Side-chain requirements for a minibinder against a Microbulbifer DJ-1 family protein

A surface that mixes charged and nonpolar groups poses a particular chemical problem. A binder must cover the nonpolar patches while giving a partner to each polar group that it takes away from water. The site considered here, on a DJ-1 family protein from Microbulbifer, was of this kind, with acidic and basic side chains lying among prolines, a methionine and a leucine.

Target sequence: MPKILIPVADGNEDIETIAIYDILSRTEAELALASIMPSRRITTLRNLVIEAPCSIEDCLDSTWDLIALPGGKEGAEQMHNSAPLIKLIREQLESGRWLGAICTAPVIVLGRQGLITNFKATCYKTFRSELSQYVKETSDQRVVVDRNLVTSQSPGTSIEFAFELVTCLFGKDLSKEIAQTVNVYLPPE

Starting binder, 64 residues: GKYSVRVYVFDKKNKLRKYYDYKSESGEPFTEEEIEAILAAVKALFPNPDDYEFEVSKYVSYNR

Computed backbone of the complex, before any changes:
């Protein structure tokens, strides 16, 4: 059974966090929505309050088939500063296992840590110039897959991003089945 | 919001052994000098600190 880690911090983007969790929860994977904060009580970017079922410290001894990073500038800054999370992300990238990052996370969490220098990636539009300093190539595609790294742009691309993660981990047939169930339109390409 | 740091102590096998929490009582972020002092204090709790890796995470927590 695949295992998926979704870290969450105060200030993570609401749509991105929920879209990643909701769509991936429809697979057979075991999901961990894990707080990187000292508390499991999370206040999102748009001021929703959620309680994460576990803490990042509970996730450090496991191997994750996918780690998926929501954005939101403040949340990405918290994630950038999380020593245990950065250790997991570094191990994830080095092992070739899947890593997803959306919006500001490709820049703030990954780029600023020097973790993706040889990758092609995208991010939130206003961070694209900064991203270009940290990666081999930037792209304007809504979802970009380069080897084991999947990146996307914004709250508006969150559903497409989540479905690409399903495709990467489980294949297109399951992704299409889930898309039909949730009645989502995925643009071609 | 509230400022705090957590010092993580990892062994040579990259396993988390302990962590220590420090909250700012001033209401301001910890300075680099204060963080260095916190690190020194945590290392002093270990007879052989060179057997471990000490990492700091800085937090801004809000009760929103």
């Amino acid at each position: 059974m695949p295992k998926i880690l979704i870290p969450v911090a105060d200030g993570n983007e609401d749509i991105e966090t929920i879209a990643i969790y909701d769509i991936l929860s429809r697979t057979e994977a075991e999901l961990a929505l894990a707080s990187i904060m000292p508390s499991r009580r999370i206040t999102t970017l748009r001021n929703l309050v959620i309680e994460a079922p576990c803490s990042i410290e509970d996730c450090l001894d496991s191997t994750w088939d996918l780690i998926a990073l929501p954005g939101g500038k403040e949340g990405a800054e918290q994630m950038h500063n999380s020593a245990p999370l950065i250790k997991l992300i570094r191990e994830q990238l080095e092992s070739g296992r899947w890593l997803g990052a959306i919006c500001t996370a490709p820049v703030i969490v990954l780029g600023r840590q020097g973790l993706i220098t040889n990758f092609k990636a995208t991010c939130y539009k206003t961070f694209r110039s900064e991203l270009s300093q940290y990666v081999k190539e930037t792209s304007d595609q809504r979802v970009v897959v380069d080897r084991n790294l999947v990146t996307s742009q914004s709250p508006g691309t969150s559903i497409e991003f989540a479905f690409e993660l399903v495709t990467c981990l489980f294949g297109k047939d399951l992704s299409k089945e889930i898309a039909q169930t949730v009645n989502v339109y995925l643009p071609p390409e | 919001g509230k400022y705090s740091v957590r010092v993580y102590v990892f062994d040579k096998k990259n396993k988390l052994r302990k962590y220590y929490d420090y909250k700012s009582e001033s209401g301001e972020p910890f300075t680099e000098e204060e963080i260095e002092a916190i690190l020194a204090a945590v290392k002093a709790l270990f007879p052989n600190p060179d057997d471990y890796e000490f990492e700091v995470s800085k937090y801004v927590s809000y009760n929103r």

The starting binder met the site mainly through its first and third strands and nearby loops. Each variant was made from the best design so far, termed the parent sequence. All structures and changes in binding were computed from modelled interfaces, and none was measured.

(1) Y59R/V60I, in the third strand, gave a far poorer predicted binder. In the parent sequence, Y59 rested against target M37 and P38, while the backbone of V60 hydrogen-bonded to target Q78. The variant could not be placed reliably. Arginine was plausibly a poor substitute for an aromatic ring on this nonpolar patch, although the larger isoleucine may also have contributed.

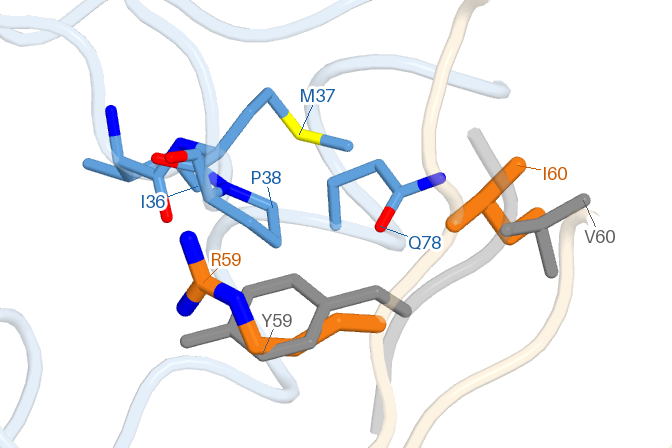
Y59R/V60I overlaid on the parent pose near target I36, M37, P38 and Q78, with old side chains in gray, new ones in orange and target residues in blue. Throughout, dashed lines are the polar contacts of just the one model drawn; the discussion ignores those that don't recur across predictions.

(2) With Y8N/L16R, predicted binding was much weaker. Binder Y8, in the first strand, had hydrogen-bonded to target E57 and lain against both E57 and P84. Binder L16, in the following loop, had covered target E57 and L60. No dependable binding mode emerged, perhaps because both replacements exchanged nonpolar surface for polar groups.

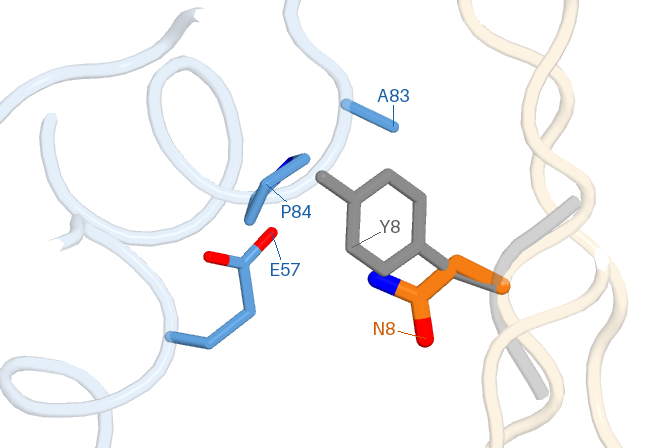
Y8N overlaid on the parent pose beside target E57, A83 and P84.

(3) Y8H/S61K produced a much poorer predicted binder. The modelled arrangement was uncertain. Histidine retained a ring at binder position 8, but probably lacked the reach to match tyrosine's hydrogen bond to target E57. Binder S61, in the third strand, had only grazed target D10, M37 and P38, so it had little contact to lose, though the effect of lysine was not isolated.

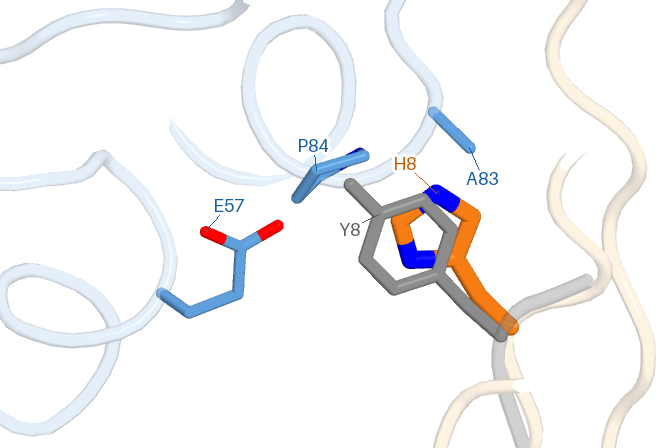
Y8H superimposed on the parent pose, with target E57, A83 and P84.

(4) The variant N14E/S61R was a far poorer predicted binder. The loop residue N14 had formed a hydrogen bond with target K87, and binder S61 had lain near target D10. Each replacement appeared to offer a complementary charge, yet no convincing complex was obtained. The earlier contacts did not explain this result.

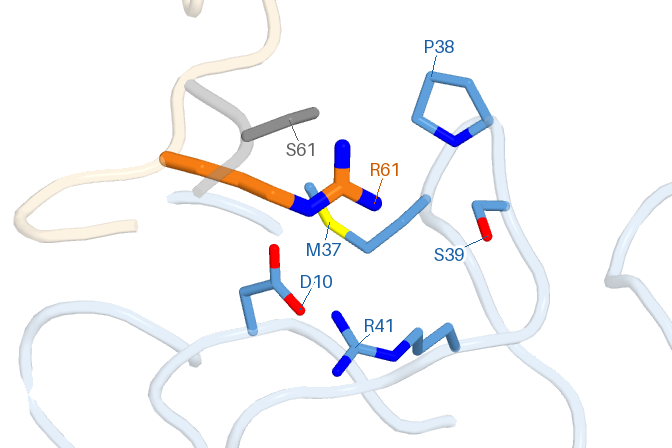
S61R overlaid on the parent pose near target D10, M37, P38, S39 and R41.

(5) Y8N/R64A weakened predicted binding greatly. Alanine removed the long side chain with which the binder's terminal R64 had leaned on target T43, and the variant found no settled position. This second large loss with Y8N strengthened the suspicion that the tyrosine was needed, but left the cost of R64A unknown.

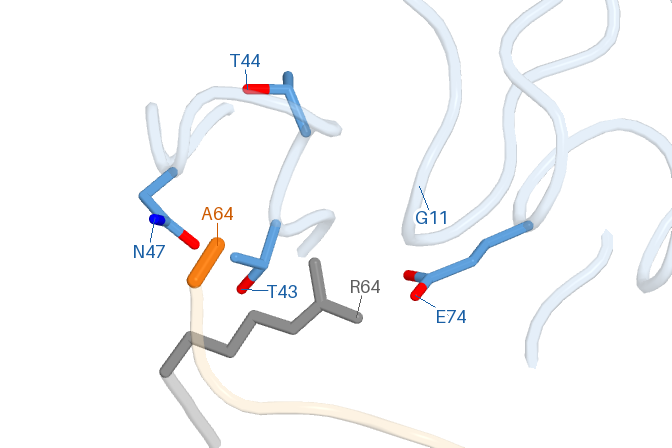
R64A superimposed on the parent pose, with target G11, T43, T44, N47 and E74.

(6) A41E/S61R gave a better predicted binder and became the parent sequence. Binder position 41, in the helix, made no persistent target contact before or after. Where serine had scarcely reached, R61 formed a salt bridge with target D10, lay along M37, and hydrogen-bonded to S39 and the backbone of R41. Binder K58 also gained a main-chain hydrogen bond with target N81. Arginine's length and charge were the likely source of the gain, although A41E was not tested alone. The result pointed to N14E as the liability in variant 4.

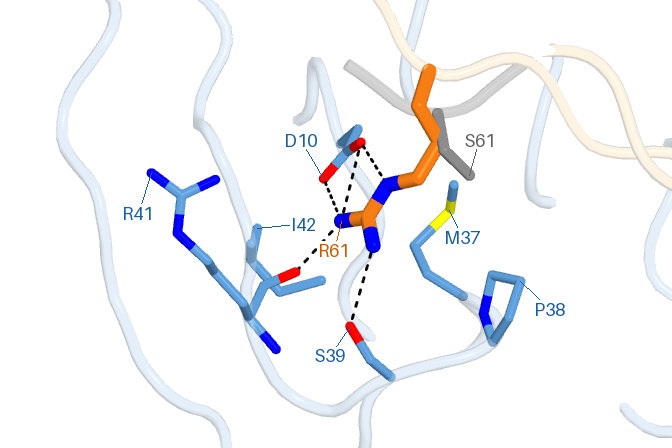
S61R among target D10, M37, P38, S39, R41 and I42.

(7) F10Y/L16G yielded a much poorer predicted binder than the new parent sequence. Binder F10, in the first strand, had sat against target L60 and K87, and binder L16 against target E57 and L60. The variant could not be positioned with confidence. Glycine removed one side chain covering target L60 while tyrosine added a hydroxyl to the other, and either could have disrupted this nonpolar cluster.

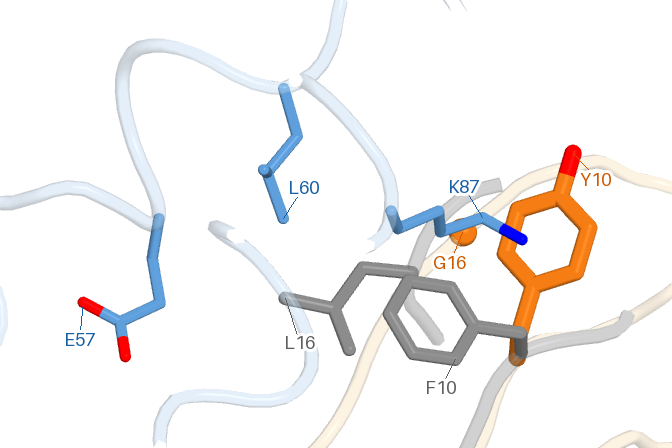
F10Y/L16G overlaid on the parent pose beside target E57, L60 and K87.

(8) For N14F/R61A, the outcome was a poorer predicted binder. F14 still touched target K87 but could not hydrogen-bond to it. A61 lost arginine's salt bridge and hydrogen bonds and only brushed target D10. Binder Y62 gained contacts with target D10 and G11, while binder R64 lost the salt bridge it had by then formed with target E74. The decline was consistent with a useful role for R61, although N14F may have shared the cost.

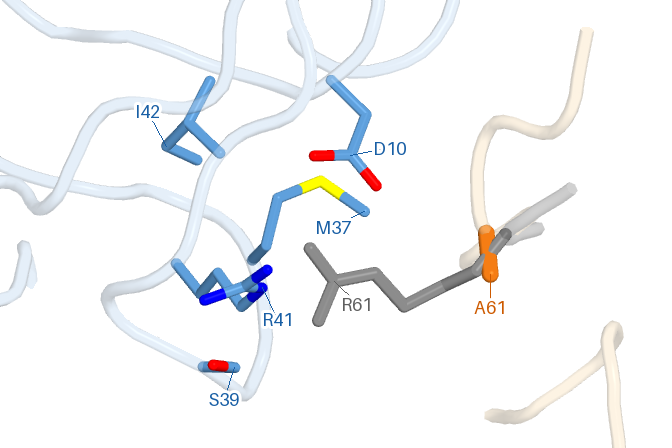
R61A with target D10, M37, S39, R41 and I42.

(9) Predicted binding fell sharply with S57A/K58D, both in the third strand. Binder S57 had hydrogen-bonded to the backbone of target A83, and binder K58 had met target N81 through both packing and a main-chain hydrogen bond. No reliable complex was found. Alanine lacked the hydroxyl, and aspartate, which generally favors strands poorly, may have disturbed the neighboring backbone.

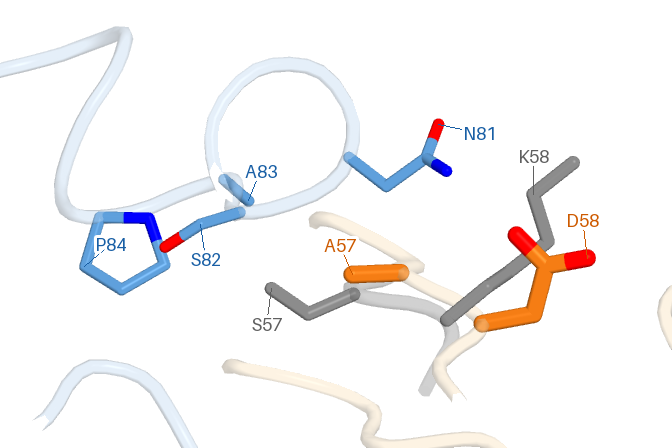
S57A/K58D overlaid on the parent pose near target N81, S82, A83 and P84.

(10) R6L/V60R resulted in a far poorer predicted binder. Binder R6, in the first strand, had spanned target P38 and E57, packing against the former and pairing with the charge of the latter. Leucine could not supply that salt bridge. Arginine also added bulk and charge at binder position 60, whose backbone had bonded to target Q78. With the variant's placement uncertain, the two effects could not be separated.

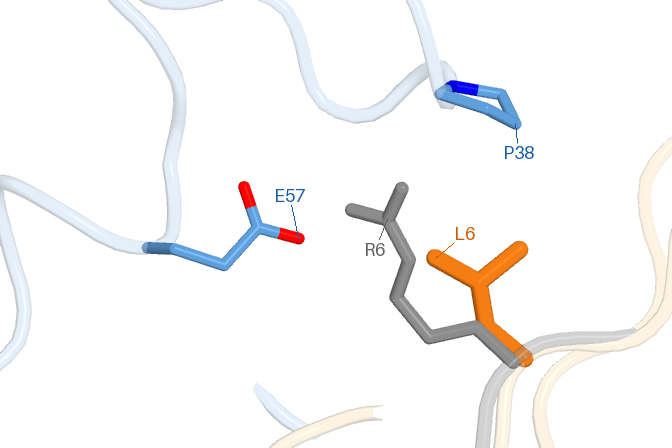
R6L with target P38 and E57.

(11) F10L/S57E was also a much poorer predicted binder. Leucine offered less surface to target L60 and K87 than phenylalanine had. Glutamate replaced the small hydrogen-bond donor facing the backbone of target A83 with a longer, charged group that could not donate. Either change might account for the lack of a well-defined complex.

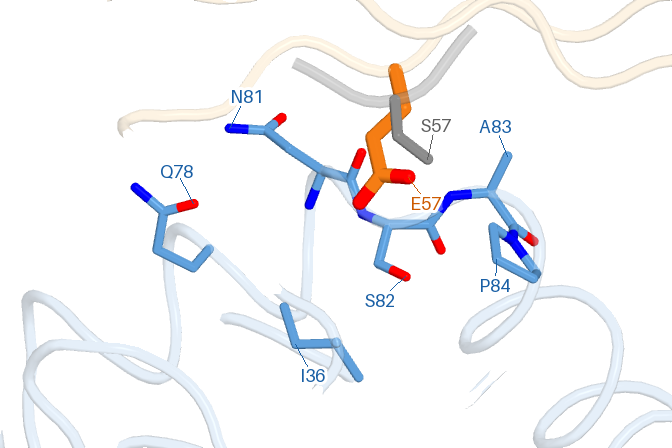
S57E superimposed on the parent pose, with target I36, Q78, N81, S82, A83 and P84.

(12) Y62D/R64V, in the terminal loop, gave a far poorer predicted binder. Binder R64 had formed a salt bridge with target E74, touched N47 and hydrogen-bonded to the backbone of T44, while binder Y62 had skimmed target E74. Neither new residue kept a steady contact. Binder V60 also lost its bond to target Q78, although binder S57 gained one to the backbone of target N81. Removing a positive charge and adding a negative one near target E74 probably loosened this end of the interface.

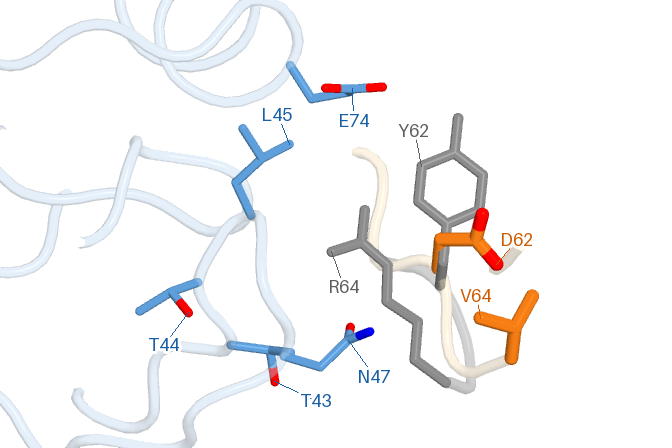
Y62D/R64V near target T43, T44, L45, N47 and E74.

(13) With S57F/V60I, the design was a much poorer predicted binder. F57 packed against target I36, M37, N81 and S82, but serine's hydrogen bond to the backbone of target A83 was gone. I60 preserved the main-chain bond to target Q78, and binder F10 gained contact with target P84. The added packing thus brought no net benefit. All the replacements of binder S57 had removed its hydroxyl, a plausible common cause, though V60I had also appeared in the unfavorable variant 1.

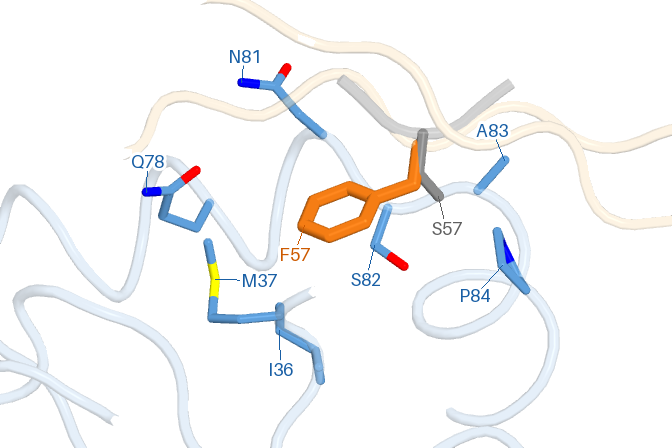
S57F among target I36, M37, Q78, N81, S82, A83 and P84.

(14) V5I/N14G produced a better predicted binder and was carried forward. Binder position 5, in the first strand, had no lasting target contact with either side chain. G14 gave up asparagine's hydrogen bond and packing with target K87, retaining only a faint touch. The contacts therefore did not explain the gain. Glycine may have eased the loop's turn, or isoleucine may have steadied the fold. Since the hydrogen bond was dispensable here, its loss alone seemed unlikely to explain variants 4 and 8.

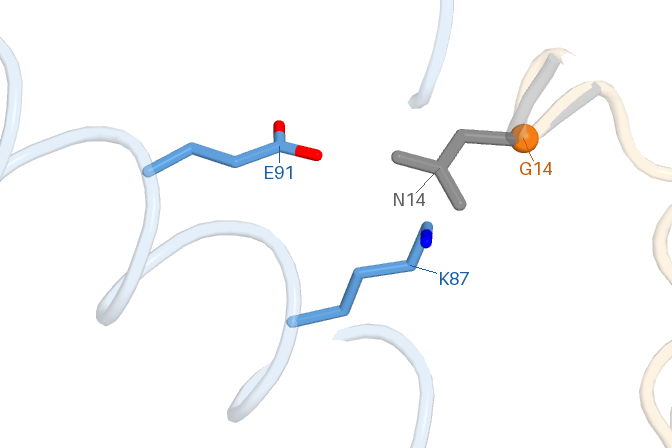
N14G beside target K87 and E91.

(15) The loop replacements K15Y/L16M made for a far poorer predicted binder. Binder K15 had lain at the edge of contact with target D61, and tyrosine removed that complementary charge. Methionine remained nonpolar but lacked the branched shape with which binder L16 had fitted against target E57 and L60. The variant had no trustworthy placement, so either explanation remained tentative.

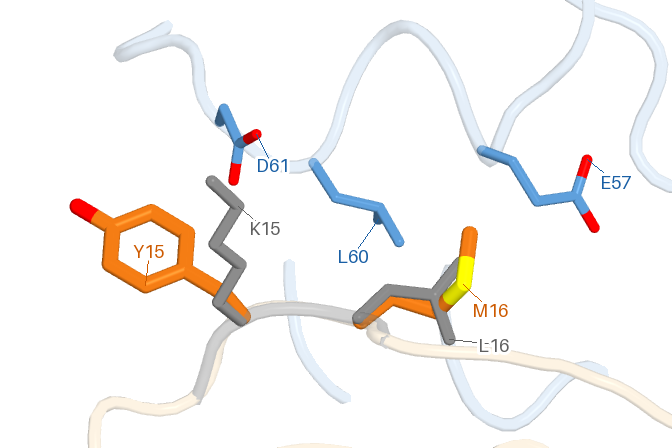
K15Y/L16M overlaid on the parent pose near target E57, L60 and D61.

(16) R61K/Y62Q was a comparable predicted binder, and the parent sequence was retained. K61 kept the salt bridge with target D10 but lost arginine's contacts with target M37, S39 and R41. Q62 lay against target E74 as tyrosine had. Elsewhere, binder R64 gained contact with target L45, and binder R6 lost a hydrogen bond to the backbone of target P38. A long positive side chain thus appeared sufficient at binder position 61, unless Q62 concealed a loss, which made Y8H the likelier cause in variant 3.

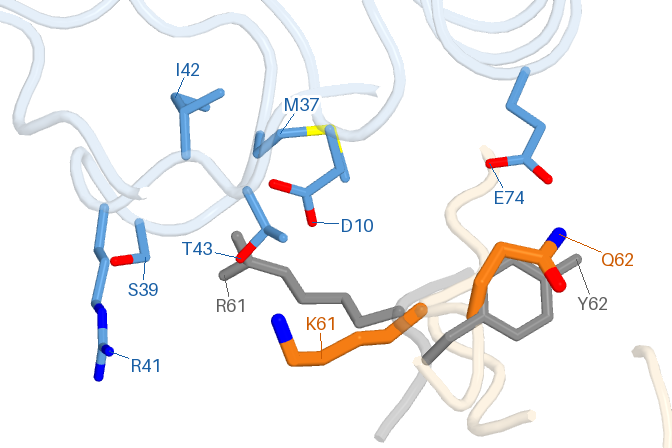
R61K/Y62Q with target D10, M37, S39, R41, I42, T43 and E74.

(17) Y8V/Y59L gave a much poorer predicted binder. Both tyrosines became smaller aliphatic residues, and the model could not settle on a complex. Valine could not hydrogen-bond to target E57 and probably covered P84 less well, while leucine offered no flat ring to target M37 and P38. Nonpolar character alone appeared insufficient at one or both positions.

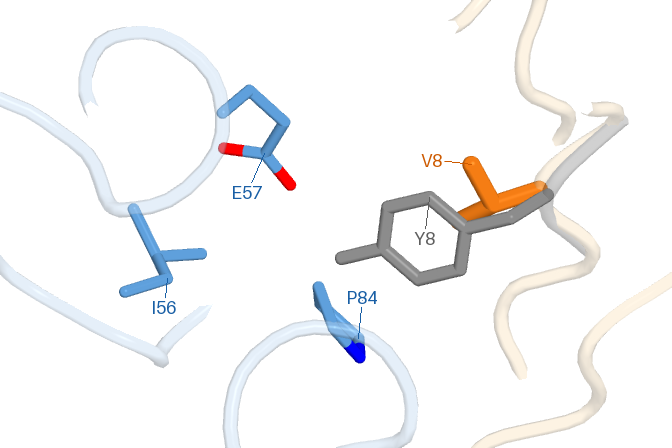
Y8V superimposed on the parent pose beside target I56, E57 and P84.

(18) K2E/E55L yielded a better predicted binder and was adopted. Binder position 2, in the first strand, made no sustained target contact in either form. In the third strand, E55 had only marginally reached target A83, whereas L55 packed against it. A nonpolar side chain plausibly suited the alanine's methyl group better than a carboxylate did, although an indirect contribution from K2E could not be excluded.

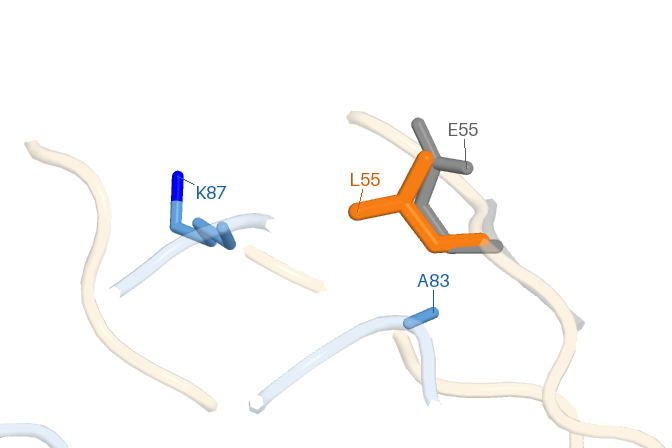
E55L next to target A83 and K87.

Variant 18 was the best design overall, carrying K2E/V5I/N14G/A41E/E55L/S61R. It was a far better predicted binder than the starting sequence, and its interface was modelled with confidence.

Final binder: GEYSIRVYVFDKKGKLRKYYDYKSESGEPFTEEEIEAILAEVKALFPNPDDYEFLVSKYVRYNR

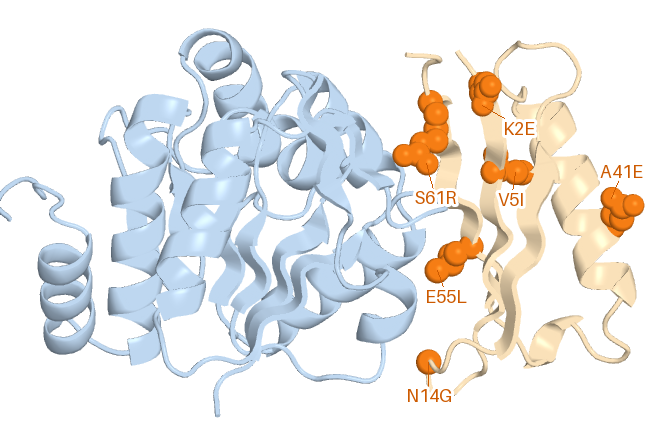
The whole final complex, with the target in pale blue, the binder in pale orange and side chains that differ from the start as orange spheres.

Because replacements were always paired, the preferences of individual positions remained inferences. The predictions favored an interface carried by tyrosines at binder positions 8 and 59, the first against target E57 and P84 and the second against target M37 and P38. They also favored F10 and L16 over target L60, a nonpolar residue such as L55 against target A83, and the small hydroxyl of S57 facing that alanine's backbone. Binder K58 and V60 supplied main-chain hydrogen bonds to target N81 and Q78, and glycine suited the loop at binder position 14.

Around these contacts, the predictions favored complementary charges: arginine or lysine at binder position 61 for target D10, R6 for target E57, K15 for target D61, R64 for target E74, and E53 for target K87. They disfavored variants that replaced the tyrosines at binder positions 8 and 59, altered F10 or L16, removed the hydroxyl of S57, enlarged V60, or placed an acidic residue at binder position 14, 58 or 62.